Student: Which surface of the target, a bacterial DUF4259 domain-containing protein, does this 84-residue minibinder cover?

The target sequence is: MGAWGYLPFENDDALGWLDELEGSGGDVIRGALAKVGGGYVEAPEGSIAIAAADITAACQGNPPGDLPENVAEWVTAHGAELTAEDVELALEAVGRVAGEESELAELWDDADEPEWRESLEDLSEGCARPYASE

The starting binder is: SRRRAILRRIEEVLGSPFSPMARAYLATASVDEVRDMAAKMAEYLMQRDLGRAGADAPEEKARIREEWARRWREVERLLEELAQ

Structure prediction before any mutation:
Amino acid sequence: MGAWGYLPFENDDALGWLDELEGSGGDVIRGALAKVGGGYVEAPEGSIAIAAADITAACQGNPPGDLPENVAEWVTAHGAELTAEDVELALEAVGRVAGEESELAELWDDADEPEWRESLEDLSEGCARPYASE
Amino acid sequence: SRRRAILRRIEEVLGSPFSPMARAYLATASVDEVRDMAAKMAEYLMQRDLGRAGADAPEEKARIREEWARRWREVERLLEELAQ
């Protein structure tokens, strides 16, 4: 696993998955979010689900941080394809990745780096919060 | 150590530190593995800079791409040094 930071796109798995998102629509987001919905969450699927949730937050107008240009372009082209049901799926996925049956959570907890969990809280708020501001 | 010093110089060129988890991985990684992570990190940082520049800034985006090409050449030189 190649992660250089705590944010959703600061790892190999998320960036590799973005290559597959290119030219695809909201079903790729839904698929990534759904993969963590049952059983033990492997770290690659967890990282990809977090990236998909970040895109979902961005489609709500609430990205937790700066978006890479390629992600911002996807949101512009396809963001209207996401629904309230997808927001719920994203919140569930973040909870699963942060949960007790998650390889990614075990790795970050073992590293004693609480910033990762804090970033997931920010992400969940971004997914849930309606766009409010300028 | 020599490896640690070279990895620190790579962080300086990229303008962002490796996480503690990444540093632990890179402590014994092959030169190819260091190159792979640095390349993905550089691509991410470039894309973030491009996103910040905004939609109608083609001259600024060209400058950003040129700067990251320059940084990457410097990283490649450090990777050659690491391989020796």
């Amino acid at each position: 696993m190649g992660a250089w930071g705590y944010l959703p796109f600061e790892n190999d798995d998320a960036l590799g998955w973005l290559d597959e998102l290119e030219g695809s629509g909201g079903d790729v987001i839904r698929g990534a979010l759904a993969k963590v919905g049952g059983g033990y969450v492997e770290a690659p699927e967890g990282s990809i689900a977090i990236a998909a949730a970040d895109i979902t937050a961005a489609c709500q107008g609430n990205p937790p941080g700066d978006l890479p240009e390629n992600v911002a372009e996807w949101v512009t082209a396809h963001g209207a394809e996401l629904t309230a049901e997808d927001v719920e799926l994203a919140l569930e996925a973040v909870g699963r990745v942060a949960g007790e049956e998650s390889e990614l959570a075990e790795l970050w907890d073992d590293a004693d780096e609480p910033e990762w969990r804090e970033s997931l809280e920010d992400l969940s708020e971004g997914c849930a919060r309606p766009y409010a501001s300028e | 150590s020599r490896r640690r010093a070279i990895l620190r110089r790579i962080e300086e060129v990229l303008g962002s530190p490796f996480s503690p988890m990444a540093r632990a991985y890179l402590a014994t990684a092959s030169v190819d593995e260091v190159r792979d992570m640095a390349a993905k990190m550089a691509e991410y940082l470039m894309q973030r800079d491009l996103g910040r520049a905004g939609a109608d800034a083609p001259e600024e985006k060209a400058r950003i791409r040129e700067e990251w090409a320059r940084r990457w050449r410097e990283v490649e030189r450090l990777l050659e040094e690491l391989a020796q």

Tutor: It covers a patch made mostly of loops, where the target's aromatic W4, F9 and W108 lie among the acidic E10, D12, D66, E69 and E113. The binder meets it with a loop and parts of helices 2, 3 and 4. Every structure and outcome here is computed, with no experiment behind it.

Student: Each variant builds on the best design so far, beginning with that sequence. What does Y44K/L50K do?

Tutor: It is disfavored by the calculation. In binder helix 3, Y44 rests against target W4, F9, E10 and P68, and L50 against E69. Lysines might seem suited to an acidic surface, but they give up an aromatic ring and a branched hydrocarbon. That may be the cost, though the variant cannot be placed reliably enough to tell.

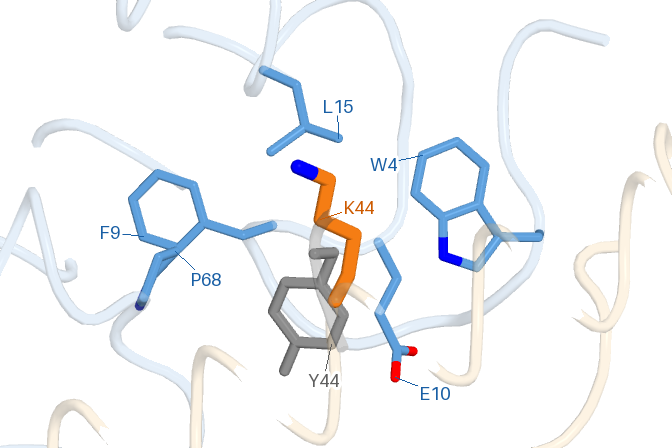
Binder swap Y44K is shown with the old side chain gray, the new one orange, and target W4, F9, E10 and P68 blue. Dashes in these pictures mark polar contacts in a single prediction; a bond that most other predictions lack is treated as absent in the text.

Student: And P20Q/Y44K?

Tutor: This pair is less likely to bind, by the model. Besides the tyrosine, it removes the proline in binder helix 2 that touches target E113. Its position on the target is uncertain. Y44K is the shared suspect, but neither variant tests it alone.

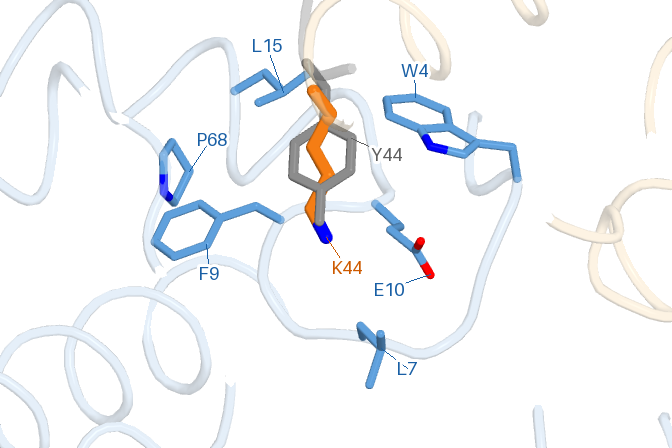
Y44K is shown beside target W4, F9, E10 and P68.

Student: What about K40T/L50M?

Tutor: The calculation rates it about the same, so the starting design stays. Binder K40, in helix 3, lies against target W4 and forms a salt bridge with D12. Threonine cannot supply that charge, while methionine keeps position 50 hydrophobic. Without a trustworthy pose, the tie goes unexplained.

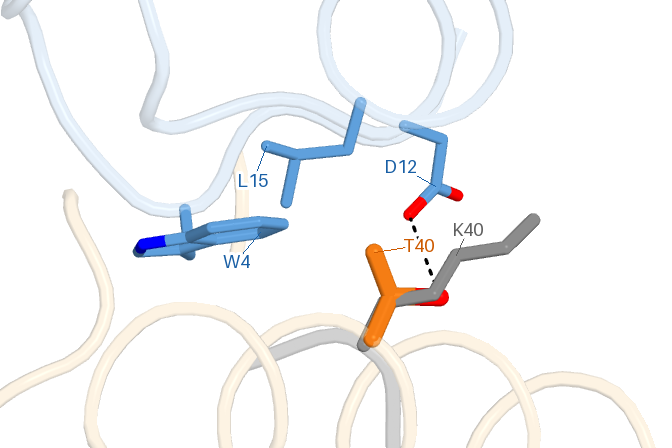
K40T is shown with target W4, D12 and L15.

Student: How does S19V/M37L fare?

Tutor: The modelled interaction gets much stronger, and both swaps carry forward. In the binder's loop, S19 touches target W4, shares a backbone hydrogen bond with it, and also bonds to the backbone of A3. Valine gives up the A3 bond, keeps both links to W4, and adds packing against target G5, Y6 and W108, plausibly a good setting for a nonpolar side chain. In helix 3, L37 touches target W4 as well as G2. Binder M21 gains a backbone hydrogen bond to target E113, while Q47 loses its bond to target N70. This variant alone cannot divide the credit.

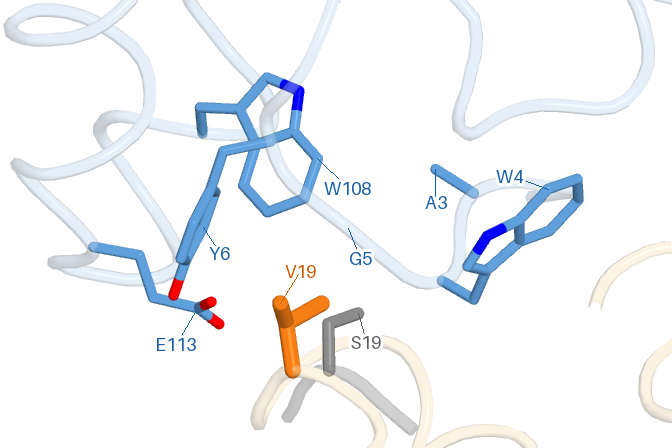
S19V is shown among target A3, W4, G5, Y6 and W108.

Student: What happens with M21W?

Tutor: It is inferior by the score. From binder helix 2, methionine reaches target M1, L107 and W108. Tryptophan keeps M1, W108 and the backbone bond to E113, but trades L107 for A3. A flexible chain may follow this hydrophobic surface better than a rigid ring.

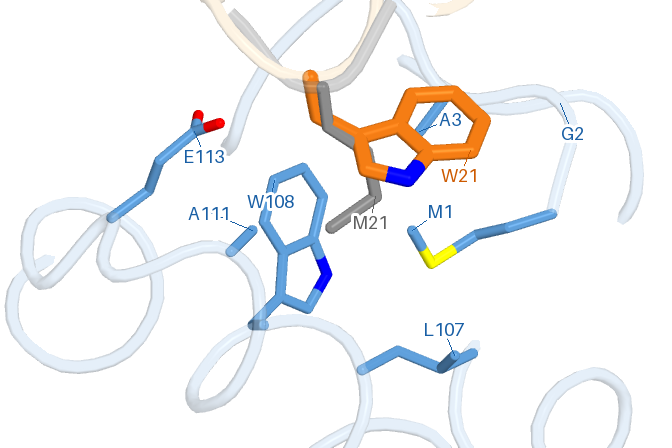
M21W is shown near target M1, A3, L107 and W108.

Student: And V19Y?

Tutor: That is expected to hurt a great deal. Tyrosine keeps valine's neighbors and adds target E113, but the backbone bond to W4 disappears. So do the bond from binder M21 to target E113 and the salt bridge from binder K40 to target D12, despite new hydrogen bonds elsewhere. The ring may push the loop out of position.

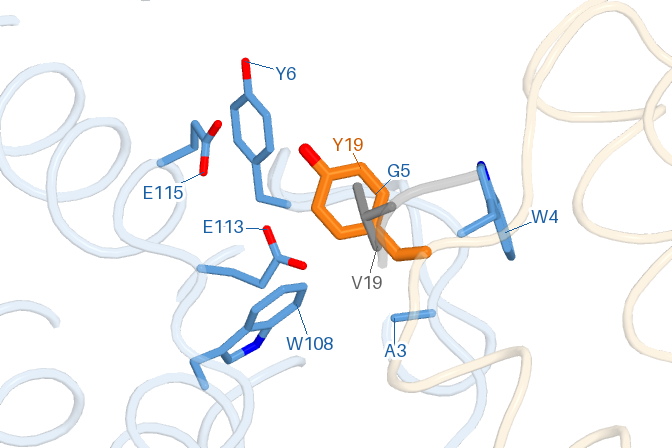
V19Y is shown with target W4, G5, Y6, W108 and E113.

Student: What does W68Y do?

Tutor: It is favored by the calculation and joins the best design so far. Neither ring at this position in binder helix 4 makes lasting contact with the target, although binder F18 now leans on target W4. An adjustment within the binder is possible, but the contacts give no direct explanation.

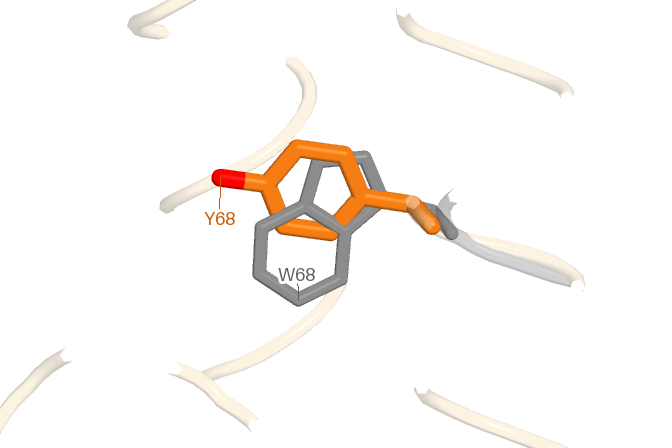
W68Y is shown with no target residue close enough to draw.

Student: How about R48E?

Tutor: The modelled interaction gets much weaker. Arginine in binder helix 3 lies against target D66, whereas glutamate only grazes D66 and P68. Putting a negative charge beside an aspartate probably causes repulsion.

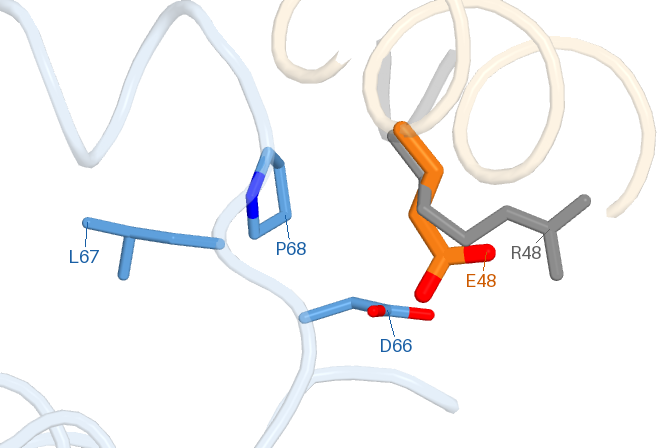
R48E is shown beside target D66, L67 and P68.

Student: And P20H/G51M?

Tutor: The calculation strongly disfavors it. Binder P20 touches target E113, and G51, in helix 3, just brushes L67 and E69. The swaps remove proline's backbone restraint and add bulk where glycine has none, but there is no dependable pose to show which matters.

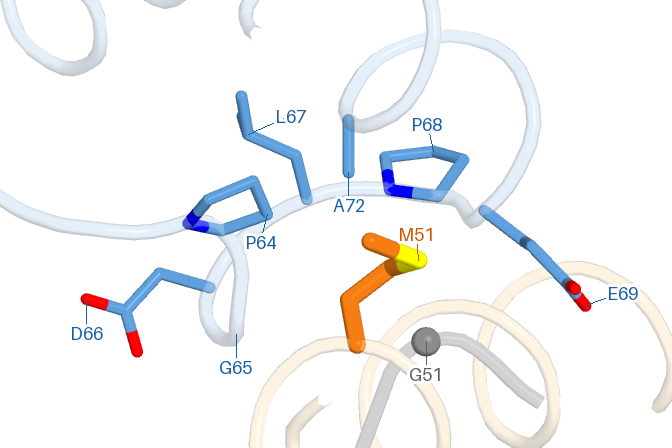
G51M is shown near target D66, L67, E69 and A72.

Student: What comes of R77A?

Tutor: The modelled interaction is essentially unchanged, and the swap is not kept. Neither arginine nor alanine at this site in binder helix 4 steadily engages the target, which fits the result.

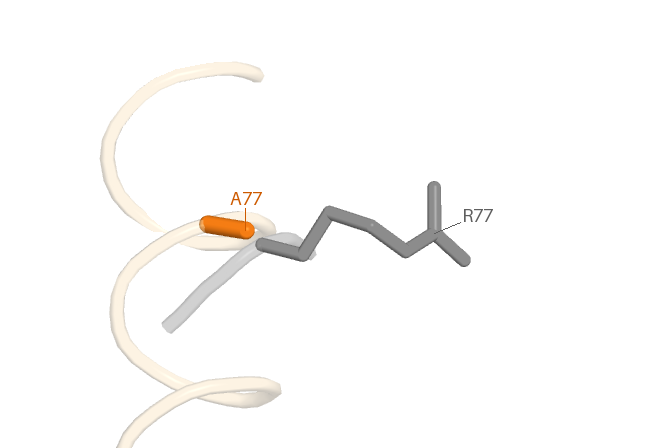
R77A is shown with no target residue within drawing range.

Student: What about Y25W?

Tutor: It is about level by the score, so tyrosine stays. Either ring, projecting from binder helix 2, rests on target M1, and the larger one finds no additional partner.

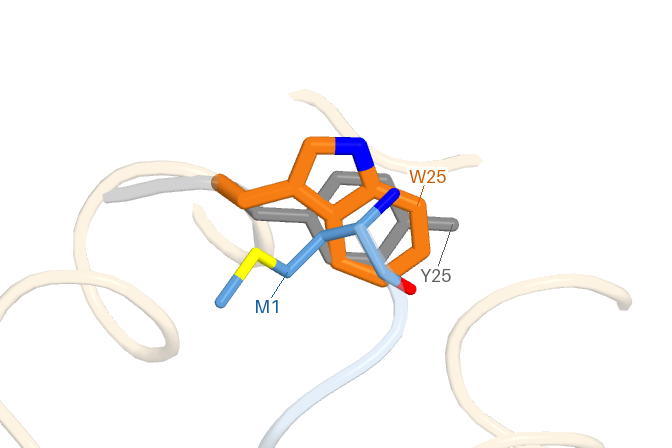
Y25W is shown next to target M1.

Student: How does F18W/V19S turn out?

Tutor: By the model, it is less likely to bind. In the binder's loop, W18 touches target W4 just as phenylalanine does. Serine regains its bond to target A3 but leaves G5, Y6 and W108. Binder A22 gains a backbone bond to target A3, while M21 loses its bond to target E113 and K40 its salt bridge. The new hydrogen bonds apparently do not repay those losses.

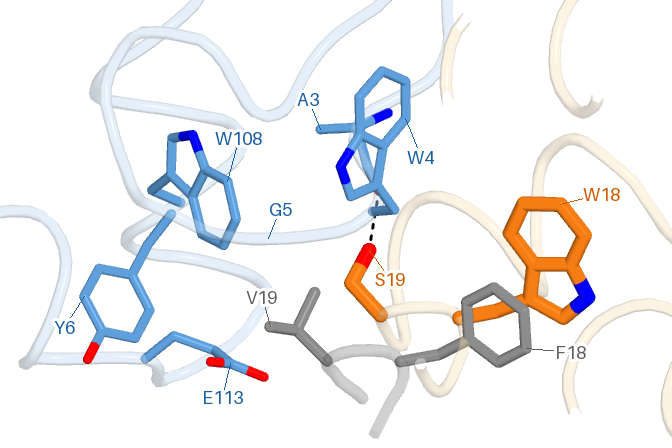
F18W/V19S is shown with target A3, W4, G5, Y6 and W108.

Student: And V19A?

Tutor: It is far inferior by the score. Alanine preserves the backbone bond to target W4, yet packs only against Y6, losing its packing with W4, G5 and W108. This suggests that the backbone bond is not enough and that valine's two methyl groups fill useful space.

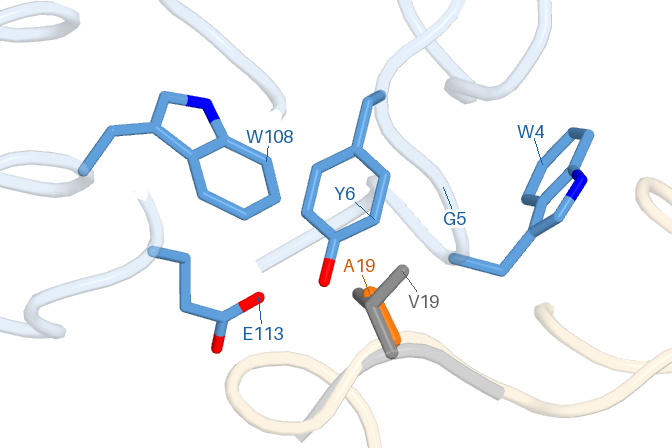
V19A is shown among target W4, G5, Y6 and W108.

Student: What does V19F/G51Y give?

Tutor: The calculation has no clear preference, and neither swap is kept. Phenylalanine covers valine's partners plus target E113, and its backbone bond moves from W4 to A3. Binder Y51 packs against target D66, L67, E69 and A72, where glycine hardly reaches. Meanwhile, binder F18 loses contact with target W4, and P20 and M21 lose their links to target E113. Gains at one site may offset losses at the other, so a ring at 19 cannot be called harmless on its own.

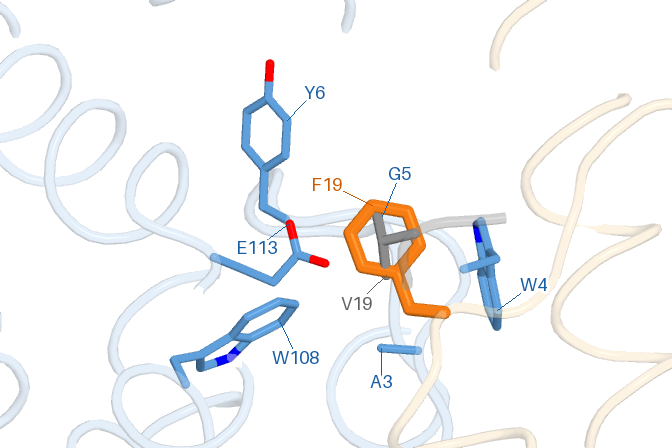
V19F is shown with target A3, W4, Y6, W108 and E113.

Student: What about M41F?

Tutor: It is expected to hurt badly. Both side chains reach from binder helix 3 to target W4, so the contacts do not explain the drop. Perhaps methionine bends around the tryptophan in a way that a stiff ring cannot.

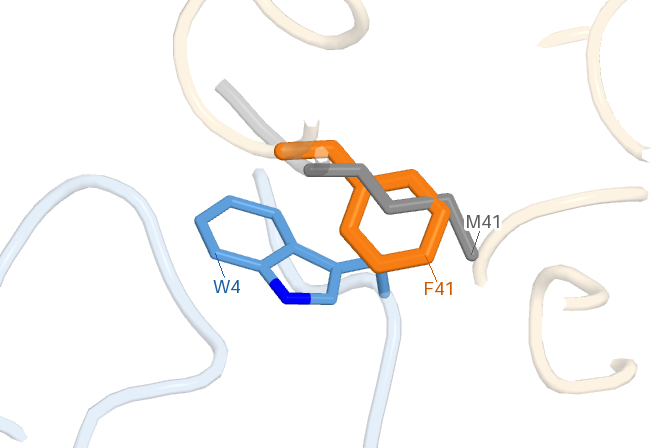
M41F is shown beside target W4.

Student: And V19S by itself?

Tutor: The modelled interaction becomes far weaker. Serine again bonds to target A3 and keeps W4, but packing with G5, Y6 and W108 goes, along with binder K40's salt bridge and F18's contact with target W4. This isolates valine's advantage over serine. The milder drop with F18W/V19S hints that W18 cushions the loss.

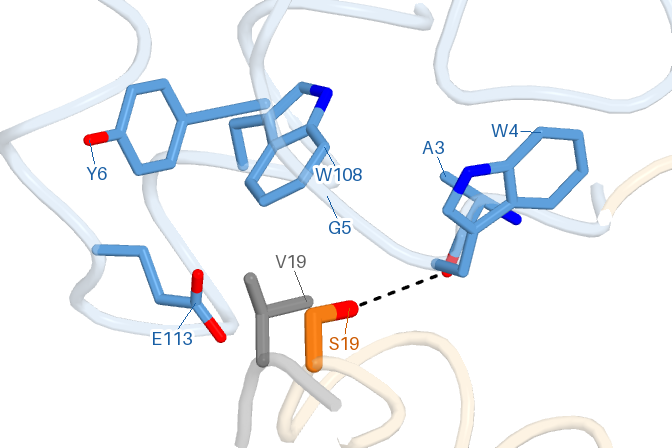
V19S is shown near target A3, W4, G5, Y6 and W108.

Student: How does V19L compare?

Tutor: It is disfavored by the calculation. Leucine touches the same target residues as valine, but the backbone bond to W4 and binder K40's salt bridge are both lost. Being hydrophobic seems insufficient, as the longer side chain may hold the two backbones apart.

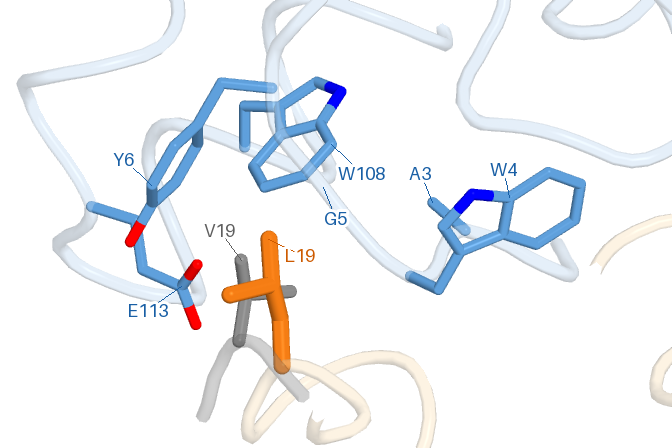
V19L is shown among target W4, G5, Y6 and W108.

Student: What does L50D do?

Tutor: The model makes it less likely to bind. Leucine and aspartate both contact target E69 from binder helix 3, but aspartate brings a negative charge up to that glutamate. As with R48E, repulsion is a reasonable inference.

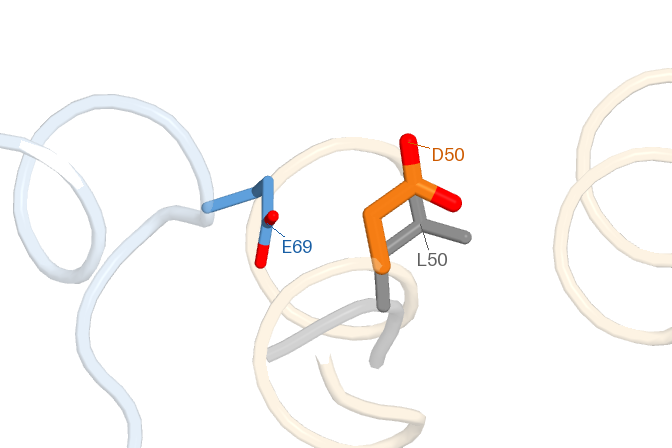
L50D is shown next to target E69.

Student: And L37M?

Tutor: It is superior by the score and is kept. In the best design so far, binder L37 touches only target W4, while the restored methionine reaches both G2 and W4. Its longer, flexible chain may fit better here. The gain comes even though binder Y44 loses contact with target W4 and binder D36 sits near the like-charged target D12.

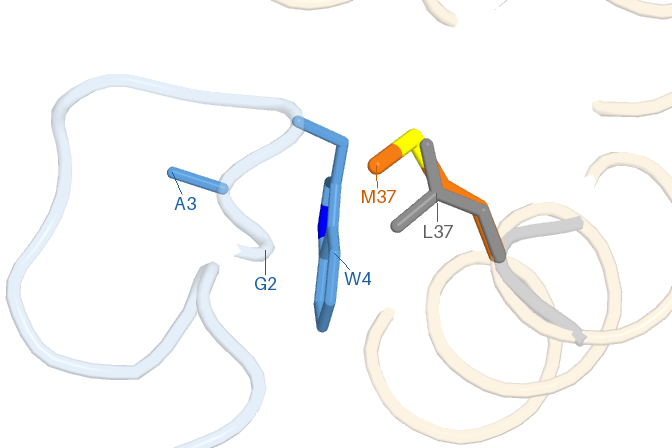
L37M is shown with target G2, A3 and W4.

Student: Which design is best overall?

Tutor: It is the starting binder with S19V/W68Y, since position 37 is back to methionine. By the model, it is far more likely to bind than the start, and its interface is predicted with confidence.

Its sequence is: SRRRAILRRIEEVLGSPFVPMARAYLATASVDEVRDMAAKMAEYLMQRDLGRAGADAPEEKARIREEYARRWREVERLLEELAQ

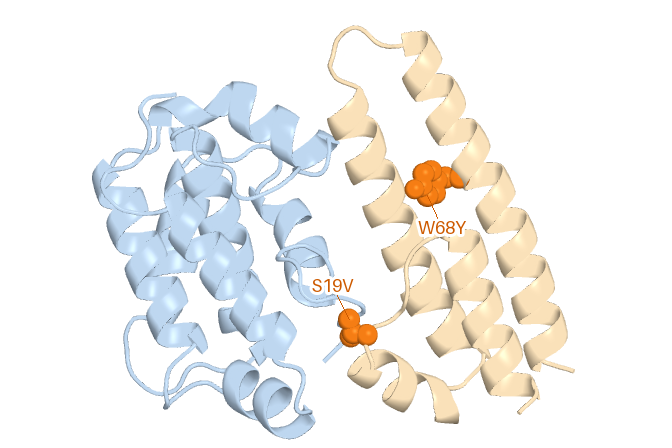
The final complex is shown with the target pale blue, the binder pale orange, and the side chains changed by S19V/W68Y as orange spheres.

Student: So what does this target want from a binder?

Tutor: The predictions favor closely fitted nonpolar packing around target W4. Binder position 19 does best with compact, branched valine, the only residue tried that both reaches target G5, Y6 and W108 and keeps the backbone bond to W4. Flexible methionine is preferred to tryptophan at binder position 21, to phenylalanine at 41 and, in the final setting, to leucine at 37. Binder F18, P20 and Y44 add packing, though none is tested alone, and tyrosine is favored over tryptophan at 68, away from direct contact.

Around that center, the favored design meets acids with positive side chains: binder K40 pairs with target D12, R52 with target D66, and K61 and R65 with target E69. The predictions argue against acids at binder positions 48 and 50, against shrinking or enlarging V19 on its own, and, less certainly, against trading the ring of Y44 for lysine.